# Shaping an antibody Fv against dihydroorotate dehydrogenase

The target is dihydroorotate dehydrogenase from Bacillales.

Target sequence: MPSLLVVGADHLGNMPEQLANIGFDDVMHLSGRKSQSVRKGIPEKIDAVLVLTDYINHNLTKVIKQQAKDQELPIYYAKRSWCSVQKALCSCEHVCKFMEN

Starting Fv: VH: EVQLVESGGGLVQPGGSLRLSCAASGFTFKDYYMNWVRQAPGKGLEWVGEIKAKLDSYTTHYAESVKGRFTISRDDSKNSLYLQMNSLKTEDTAVYYCARLNDRVGGYRYVNIQPVPWGQGTTVTVSS VL: DIVMTQTPLSLSVTPGQPASISCKSSQSLVDDDGKNLLNWVLQKPGQSPQRLIYEASNRFSGVPDRFSGSGSGTDFTLKISRVEAEDVGVYYCMQSRSGYTFGQGTKLEIK

In silico complex, binder last:
């Protein structure tokens, strides 16, 4: 079961349900305002990172990008809208592979 | 399926010691904080303590009523949680549960959370 | 330590009627990202506890939609829109903002 970390926004609204419908039913969220907690790294269970670009602290983006690189995790960027998220995740071959299993 | 199974309870005299174990299965045990919660006969739930995950350097926190007497440890290779109880008192008499109480690890939170059952508990009786 | 106070401590309800349980904390349960770290737990007779609600208002998967949580800061409420026989048991609020603290529990019975 692939695990997705969503970074950004204060609230995800219906996004967790929408992500589950396309195969991401193991999702973690990090609010776009937090920066202190991420210095400990991304949890080992995470298979991919999705950054919501329109609701994120710029320093947090830098930290998450570096941690994803250090841990060799694919990282994707989208606006908060479902259309943007779906386009980012489903048009990328690596993410679509996770959804198949 | 997610399971938590406590063991090691029994009858012990005041001042004695006892070690409880909790076997976990059906989830990636090493990625979660783990907790002990107890319930004295006819009473409500009382949190005993927490051990965090490797990401948080396995730090522990205890309720004031047990601090200095109880020690929580874990062995991620065996999917096991432990509670070492020393200097036991009659007020420590309770059913002891291991539980996953937290939706967060290092500031990250789980969404689409599946229910995680508590174990059946193991009974500790401290009496002369 | 954060103290959690539940009211009422006992509640007797006719099946099909609503129930409401209040939980108050001695300190704000809002964390630095604006989430209320208040949980609801149910212990049915003869069973181990089970979690119902996290972050004040979010139901765990499999929890019926007749359960709803609300509130913020220090004042929180659990509502059951139509009580069923299977809902009997003891309901606890639990803060997870600083350590963990359970309320005293509210025993729900059917009239």
């Amino acid at each position: 079961m692939p695990s997705l970390l969503v970074v950004g926004a204060d609230h995800l609204g219906n996004m967790p349900e929408q992500l589950a419908n396309i195969g991401f039913d193991d999702v973690m969220h990090l609010s776009g305002r937090k920066s202190q907690s991420v210095r400990k790294g991304i949890p080992e269970k995470i298979d991919a990172v999705l950054v919501l670009t329109d609701y994120i602290n710029h320093n947090l983006t830098k930290v998450i990008k570096q941690q994803a690189k250090d841990q060799e995790l694919p990282i994707y960027y989208a606006k908060r809208s479902w259309c943007s998220v779906q386009k980012a995740l489903c048009s990328c071959e690596h993410v679509c592979k996770f959804m198949e299993n | 399926e997610v399971q938590l199974v406590e063991s090691g309870g029994g009858l012990v005299q005041p001042g004695g010691s006892l070690r409880l174990s909790c076997a976990a299965s059906g989830f990636t045990f090493k990625d979660y904080y783990m907790n002990w919660v107890r319930q004295a006969p006819g009473k409500g739930l009382e949190w005993v303590g927490e051990i965090k995950a490797k990401l948080d350097s396995y730090t522990t926190h205890y309720a004031e009523s047990v601090k200095g007497r109880f020690t929580i440890s874990r062995d991620d290779s065996k999917n096991s949680l432990y509670l070492q109880m020393n200097s036991l008192k009659t007020e420590d008499t309770a059913v002891y549960y291991c539980a996953r109480l937290n939706d967060r690890v290092g500031g990250y939170r789980y969404v689409n959370i599946q229910p995680v059952p508590w174990g059946q508990g193991t009974t500790v009786t401290v009496s002369s | 330590d954060i103290v959690m106070t539940q009211t009422p401590l006992s509640l007797s309800v006719t099946p099909g009627q609503p129930a409401s349980i209040s939980c108050k904390s001695s300190q704000s349960l809002v964390d630095d990202d604006g989430k209320n770290l208040l949980n609801w737990v149910l212990q049915k007779p003869g069973q181990s506890p089970q979690r119902l609600i996290y972050e004040a208002s979010n139901r765990f998967s499999g929890v019926p939609d007749r359960f709803s949580g609300s509130g913020s800061g220090t004042d929180f409420t659990l509502k059951i829109s139509r009580v069923e026989a299977e809902d009997v048991g003891v309901y606890y609020c639990m803060q997870s903002r600083s350590g963990y603290t359970f309320g005293q529990g509210t025993k729900l019975e059917i009239k």

Every complex described here is a computed model, and every binding outcome is a prediction rather than a measurement.

## The heavy-chain CDR-H3 loop

The first candidate makes the heavy-chain changes G107D, Y110F and Q114N (numbered sequentially along each chain). The result is a large predicted gain. Gly107 only grazes the target, whereas Asp107 rests against target Lys34 and forms a salt bridge with it. Phe110 keeps the tyrosine's contact with target Met28 but gives up Lys45, and position 114 makes no lasting contact with either side chain. In CDR-H1, Lys30 and Asp31 add contacts around target Pro43 and Glu44. The new charge pair is a plausible contributor, although no change is tested alone. This candidate becomes the template, the design on which further changes are made.

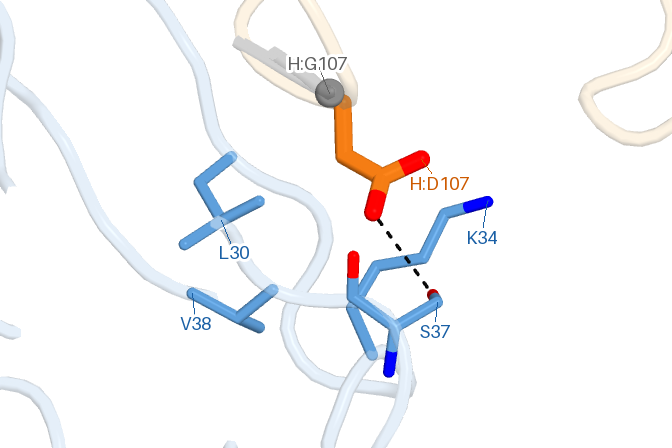
Heavy-chain G107D, with the old residue in gray, the new side chain in orange, and target Leu30, Lys34, Ser37 and Val38 in blue. In every panel, a dashed line is a polar contact in that particular model; a bond that most other predictions lack is treated as absent in the text.

Heavy-chain A53S, G106A and Y108N together bring a large predicted loss. No reliable pose emerges, so only the old contacts offer clues. Ala53 and Gly106 have little or no contact with the target. Tyr108, however, lies against target Leu5, Met28, Leu30, Arg39 and Pro43 and hydrogen-bonds to the Gly41 backbone. A small, polar asparagine probably cannot cover this mostly hydrophobic patch. The template is kept.

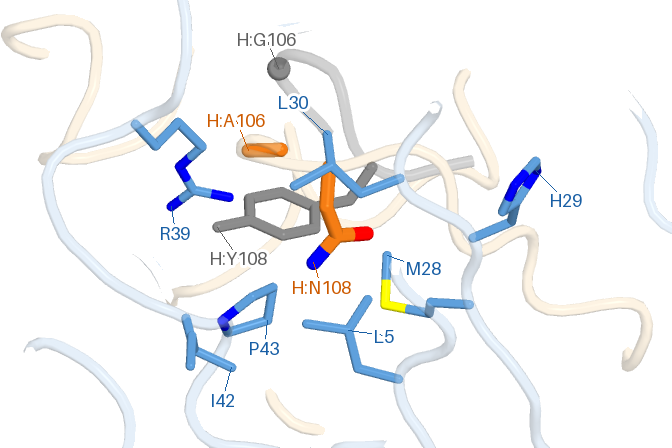
Heavy-chain Y108N and G106A, laid onto the template's pose, near target Leu5, Met28, Leu30, Arg39 and Pro43.

With heavy-chain D107Y and R109Q, the modelled interface deteriorates. Tyr107 leans on target Ser37 but has no charge to offer Lys34. Gln109 preserves the hydrogen bond to target His29, which joins the two backbones and needs no particular side chain. Heavy-chain Tyr108 also loses its bond to target Gly41. The missing polar contacts may explain the result, and neither change is retained.

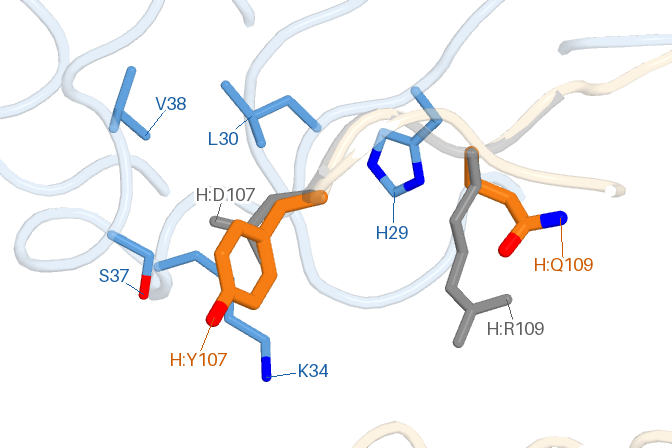
Heavy-chain D107Y and R109Q beside target His29, Lys34 and Ser37.

## The surface around target His11, His29 and Lys34

Pairing heavy-chain I113R with light-chain K35Y gives a predicted gain. In CDR-L1, Lys35 only brushes target His11, while Tyr35 both packs against it and hydrogen-bonds to it. An aromatic ring bearing a hydroxyl suits histidine, which is itself flat and polar. The backbone of light-chain Asp33 gains a bond to His11 too. Heavy-chain position 113 has no stable contact before or after, so the contacts point to the tyrosine without isolating it. Both changes enter the template.

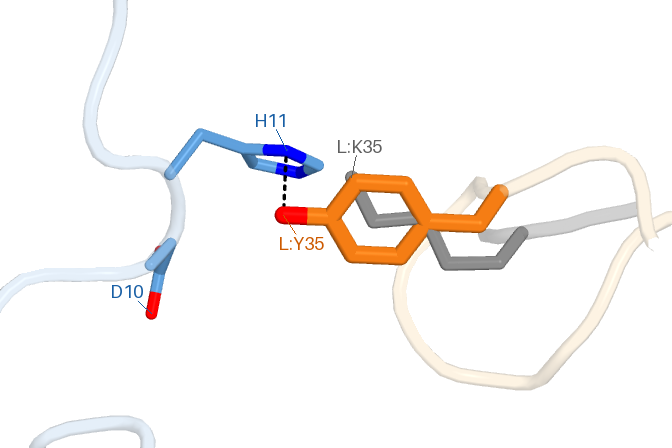
Light-chain K35Y beside target Asp10 and His11.

The modelled interface deteriorates sharply under heavy-chain K30S, D107G and R109Y. Ser30 reduces a salt bridge with target Glu44 to a hydrogen bond, and the return to Gly107 removes the bridge to target Lys34. Tyr109 keeps the backbone bond to target His29 and adds packing there, while light-chain Asp33 loses its bond to His11. The extra packing apparently cannot make up for the lost charge pairs, and the template stands.

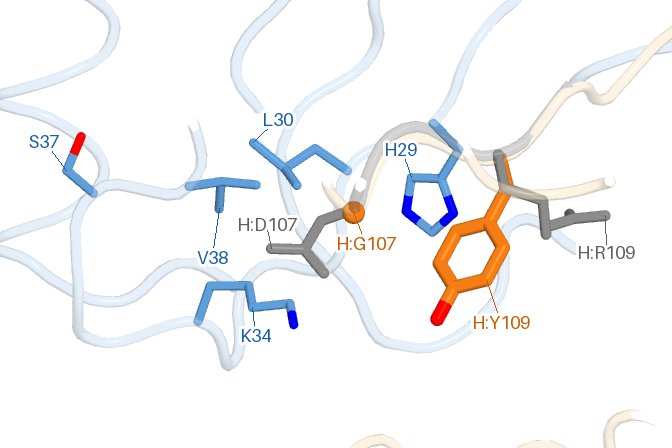
Heavy-chain D107G and R109Y near target His29, Leu30, Lys34 and Ser37.

Heavy-chain D107S and R109L produce a large predicted loss. Ser107 exchanges the salt bridge with target Lys34 for a hydrogen bond to the Ser37 backbone, and Leu109 holds the backbone bond to His29. Farther away, heavy-chain Asp31 loses contacts along target Pro43 to Lys45. Removal of the aspartate is a reasonable suspect, but Arg109 is again replaced alongside it and may matter more than its contacts suggest. Both changes are dropped.

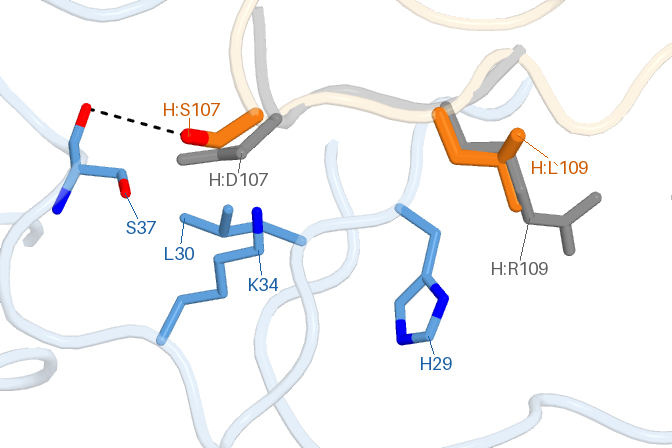
Heavy-chain D107S and R109L with target His29, Leu30, Lys34 and Ser37.

A candidate combining heavy-chain Y33N with light-chain D33N and G99L leaves predicted binding about the same. Light-chain Asn33 gives up the salt bridge to target Lys34, keeps its backbone bond to His11 and gains a hydrogen bond to Arg33. The other two positions have no settled contact in either form. Meanwhile, heavy-chain Asp107 and Tyr108 pick up contacts with target Ser37. These exchanges may simply cancel, and the template does not change.

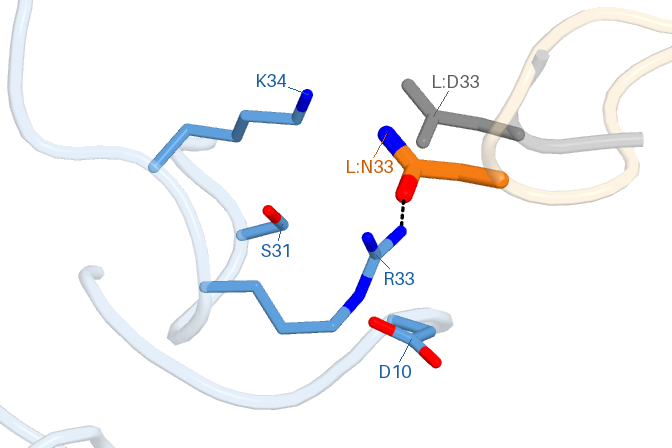
Light-chain D33N near target Asp10, Ser31, Arg33 and Lys34.

## The hydrophobic patch and its charged rim

Heavy-chain Y108W and F110Y cause a large predicted loss. Trp108 still covers target Leu5, Met28, Leu30 and Pro43 and also reaches Ile42, but the hydrogen bond to the Gly41 backbone disappears. Tyr110 restores the starting residue and its contact with target Lys45. Position 108 may need tyrosine's particular shape and hydroxyl, though the reversal at 110 could also undo part of the first gain. The template keeps Tyr108 and Phe110.

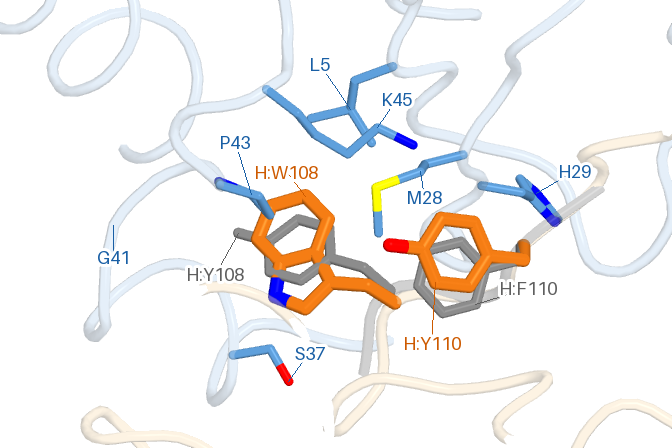
Heavy-chain Y108W and F110Y among target Leu5, Met28, Gly41, Pro43 and Lys45.

When the heavy chain takes T28Q, D56Q and D107L, the modelled interface deteriorates greatly. Gln28 touches target Lys45 just as threonine does. Gln56, in CDR-H2, loses the salt bridge to target Lys40, and Leu107 lies against Lys34 and Ser37 without pairing charges. Heavy-chain Asp31 also sheds contacts with target Pro43 and Glu44. Removing two acidic groups probably suits this lysine-rich rim poorly, and the candidate is set aside.

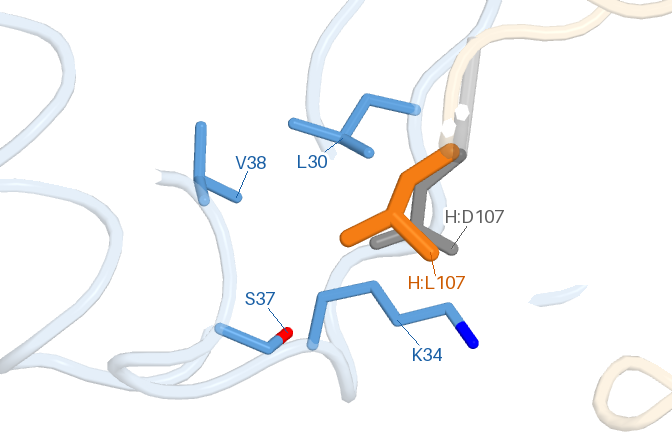
Heavy-chain D107L beside target Leu30, Lys34, Ser37 and Val38.

Heavy-chain Y32R, R104S and Y108I lead to a large predicted loss. Arg32 loses the tyrosine's packing and hydrogen bond with target Lys45. Ile108 retains target Met28, Leu30 and Pro43 but reaches neither Leu5 nor the Gly41 backbone. Ser104 removes a positive charge from beside target Lys34, which should ease repulsion, yet any benefit seems to be outweighed. None of the three is carried forward.

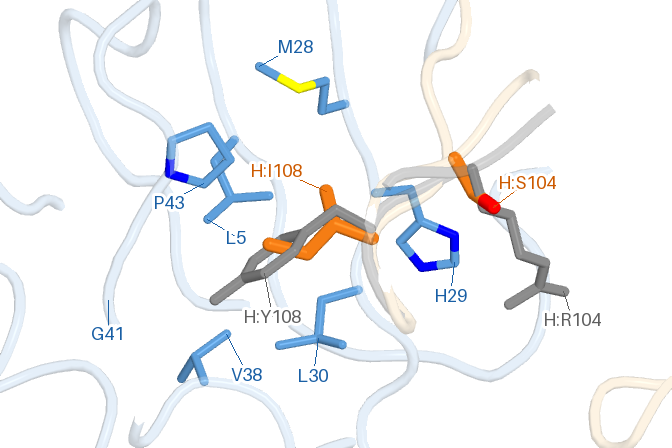
Heavy-chain Y108I and R104S with target Leu5, Met28, Leu30, Gly41 and Pro43.

## The target strand from Val27 to His29

The next candidate carries heavy-chain D107W, Y108I and V111K, and the predicted loss is large. It cannot be placed on the target with confidence, so its contacts are unknown. In the template, Asp107 pairs with target Lys34, Tyr108 covers the hydrophobic patch, and Val111 sits against target Pro16 and Val27 while bonding backbone to backbone with Val27. Disturbing all three plausibly unseats the loop. The template is unchanged.

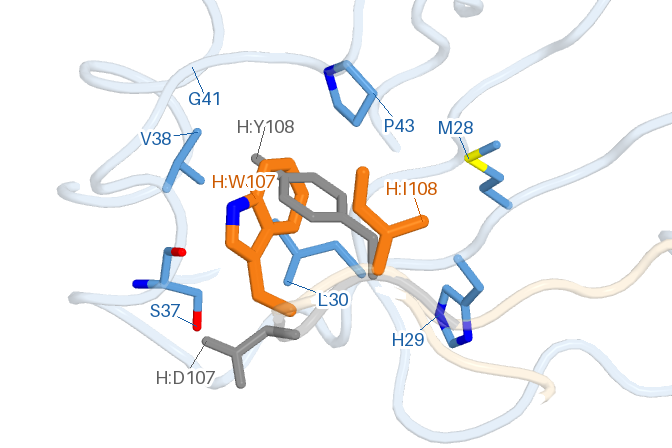
Heavy-chain Y108I and D107W shown with target Met28, Leu30, Ser37, Gly41 and Pro43.

For heavy-chain D56Y and R109G, the outcome is a large predicted loss, with no dependable pose. Tyrosine cannot reproduce the salt bridge from Asp56 to target Lys40. Glycine could in principle keep the backbone bond to target His29, but its flexibility may loosen the stretch of CDR-H3 that pairs with the strand. Either effect could contribute, and both changes are discarded.

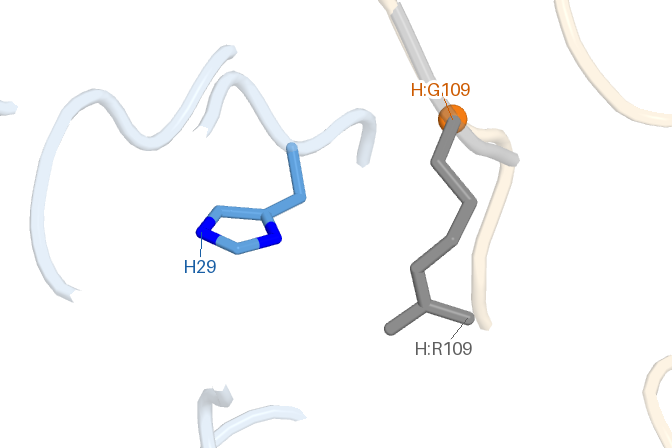
Heavy-chain R109G shown with target His29.

Heavy-chain R109L and V111S, together with light-chain D33Q, give a large predicted loss. Here too the binding position is uncertain. Serine would offer target Pro16 and Val27 less nonpolar surface than valine, and glutamine would forfeit the light-chain salt bridge to Lys34. An earlier candidate loses that bridge at no net cost, so suspicion falls more on the heavy-chain changes. The template stays.

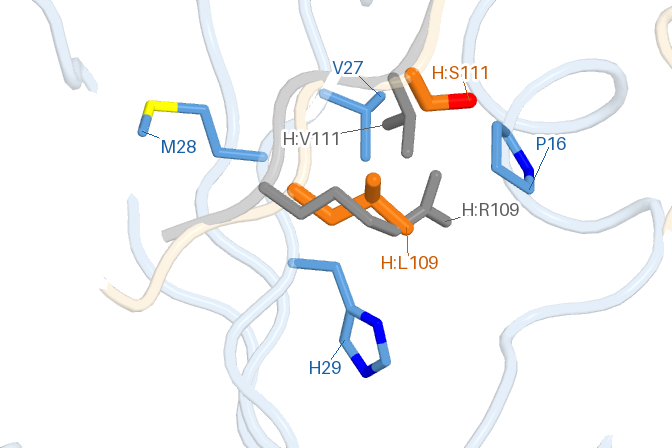
Heavy-chain V111S and R109L with target Pro16, Val27, Met28 and His29.

With heavy-chain D31R and V111K, the modelled interface deteriorates. Arg31 keeps the bonds to the backbone of target Glu44 and Lys45 and adds a salt bridge to Asp26, but it no longer packs against Pro43 or Glu44. Its neighbour Tyr32 loses hold of target Lys45. Lys111 preserves valine's contacts and reaches target His29, though it brings a charge beside nonpolar residues. A new salt bridge may thus fail to repay the disruption around it, and the candidate is not adopted.

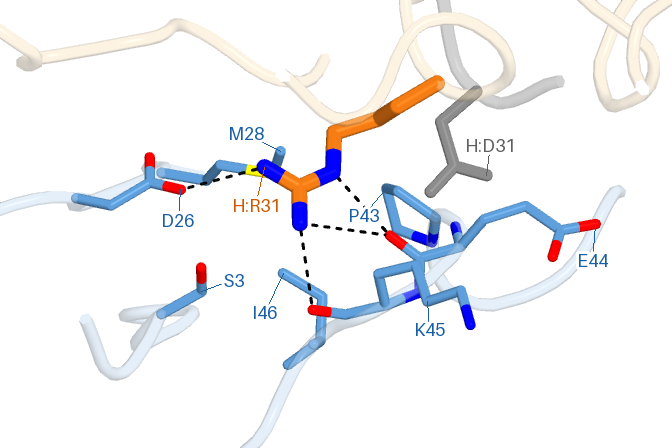
Heavy-chain D31R among target Asp26, Met28, Pro43, Glu44 and Lys45.

Heavy-chain F110V and N112I yield a predicted loss. Val110 still touches target Met28, now joined by heavy-chain Val105. Ile112 lies against target Asp25 and Val27, giving up asparagine's packing with Pro16 and its hydrogen bonds to the Pro16 and Phe24 backbones. The cost could come from those lost contacts or from the smaller side chain at 110. The template retains both its residues.

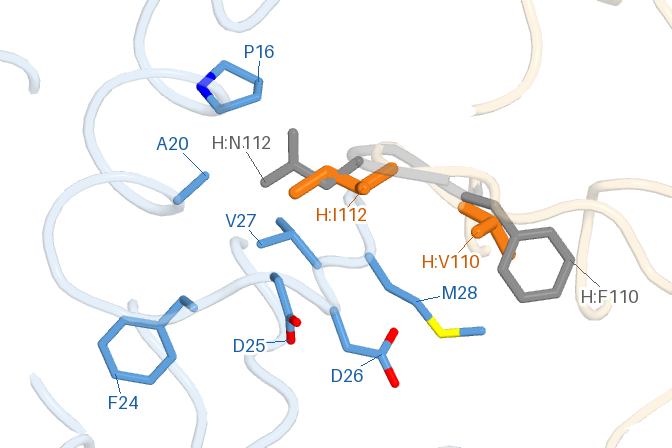
Heavy-chain N112I and F110V near target Pro16, Phe24, Asp25, Val27 and Met28.

Heavy-chain D56E, R109T and V111F make the modelled interface deteriorate markedly. Glu56 keeps the negative charge yet loses the salt bridge to target Lys40, a reminder that side-chain length affects pairing. Thr109 and Phe111 maintain their backbone bonds to the strand. The phenylalanine also reaches target His29, and light-chain Tyr35 switches its hydrogen bond from His11 to His29. Extra bulk may rearrange this corner, although the three effects cannot be separated. The template is retained.

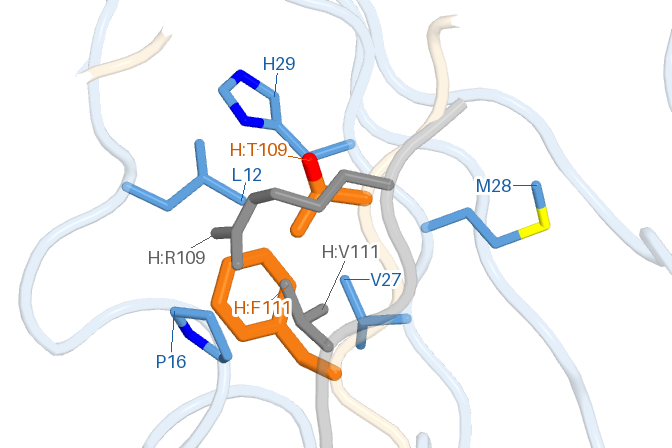
Heavy-chain V111F and R109T beside target Leu12, Pro16, Val27 and His29.

## Where CDR-H3 and CDR-L1 meet the target

Heavy-chain Y33N and R104Y, combined with light-chain D33N, bring a predicted gain. Neither new heavy-chain residue makes a lasting target contact, but Tyr104 removes the positive charge close to target Lys34. Light-chain Asn33 loses its salt bridge to that lysine and keeps the backbone bond to His11. Heavy-chain Asp107 gains a backbone hydrogen bond to target Ser37, and Tyr108 extends its packing to Ser37 and Val38.

The earlier neutral candidate has the same template and both asparagines, with light-chain G99L in place of heavy-chain R104Y. The comparison suggests that relieving repulsion helps, provided G99L is not itself a burden. All three changes join the template.

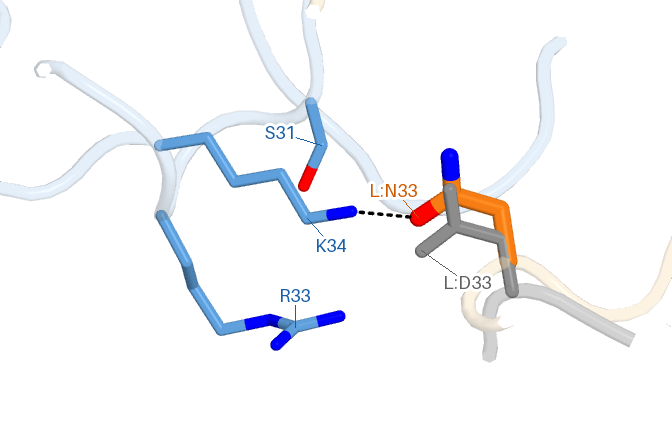
Light-chain D33N beside target Ser31, Arg33 and Lys34.

Heavy-chain Y108V with light-chain Y35F results in a large predicted loss. Val108 still touches target Leu5, Met28, Leu30 and Pro43 but loses Ser37, Val38 and the bond to Gly41. Phe35 rests against target Asp10 and His11 without a hydrogen bond. Heavy-chain Asp56 and Asp107 regain salt bridges that the current template lacks, while CDR-H1 packing thins. The two tyrosine hydroxyls and the ring at 108 probably matter more than those bridges, and neither change is kept.

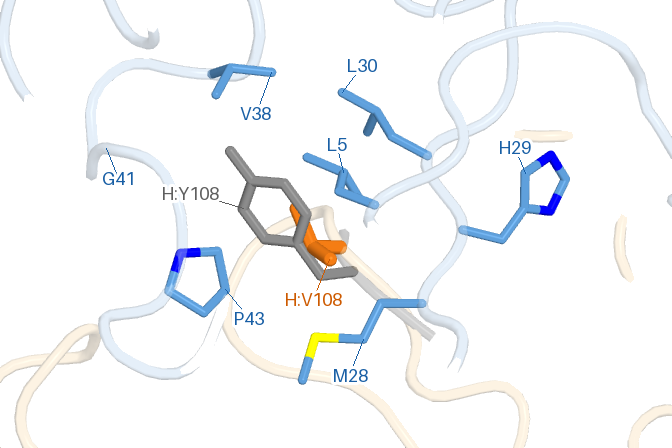
Heavy-chain Y108V among target Leu5, Met28, Leu30, Val38, Gly41 and Pro43.

## The interface as a whole

The best design is the last template, which shows a large predicted gain over the start and a confidently modelled interface. It carries heavy-chain Y33N, R104Y, G107D, Y110F, I113R and Q114N, with light-chain D33N and K35Y.

Final Fv: VH: EVQLVESGGGLVQPGGSLRLSCAASGFTFKDYNMNWVRQAPGKGLEWVGEIKAKLDSYTTHYAESVKGRFTISRDDSKNSLYLQMNSLKTEDTAVYYCARLNDYVGDYRFVNRNPVPWGQGTTVTVSS VL: DIVMTQTPLSLSVTPGQPASISCKSSQSLVDDNGYNLLNWVLQKPGQSPQRLIYEASNRFSGVPDRFSGSGSGTDFTLKISRVEAEDVGVYYCMQSRSGYTFGQGTKLEIK

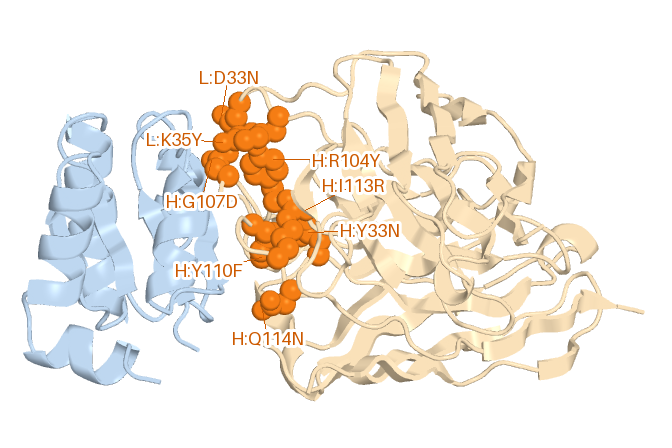
The final complex, with the target in pale blue, the binder in pale orange and side chains that differ from the start as orange spheres.

The predictions favor an interface centred on heavy-chain residues 107 to 111, though each preference is inferred from changes made in groups. Position 108 is best served by tyrosine, which covers the target's Leu5, Met28, Leu30 and Pro43 patch while bonding to Gly41. Every candidate with asparagine, tryptophan, isoleucine or valine there suffers a large predicted loss. Aspartate is favored at 107, where it can either form a salt bridge with target Lys34 or, as in the final model, pack against it and hydrogen-bond to Ser37. Arg109 and the compact, nonpolar Val111 pair their backbones with the target strand, while Phe110 covers Met28.

Around this core, the predictions favor keeping heavy-chain Lys30, Asp31 and Tyr32 against target Pro43 to Lys45, placing a light-chain tyrosine at 35 against His11, and leaving heavy-chain position 104 uncharged near Lys34. They disfavor charged, polar or bulky residues at heavy-chain 111, and replacement of heavy-chain Asp56 or Arg109, even though the final contacts do not explain the value of those two side chains. They also caution against trading a well-placed polar group for extra nonpolar contact.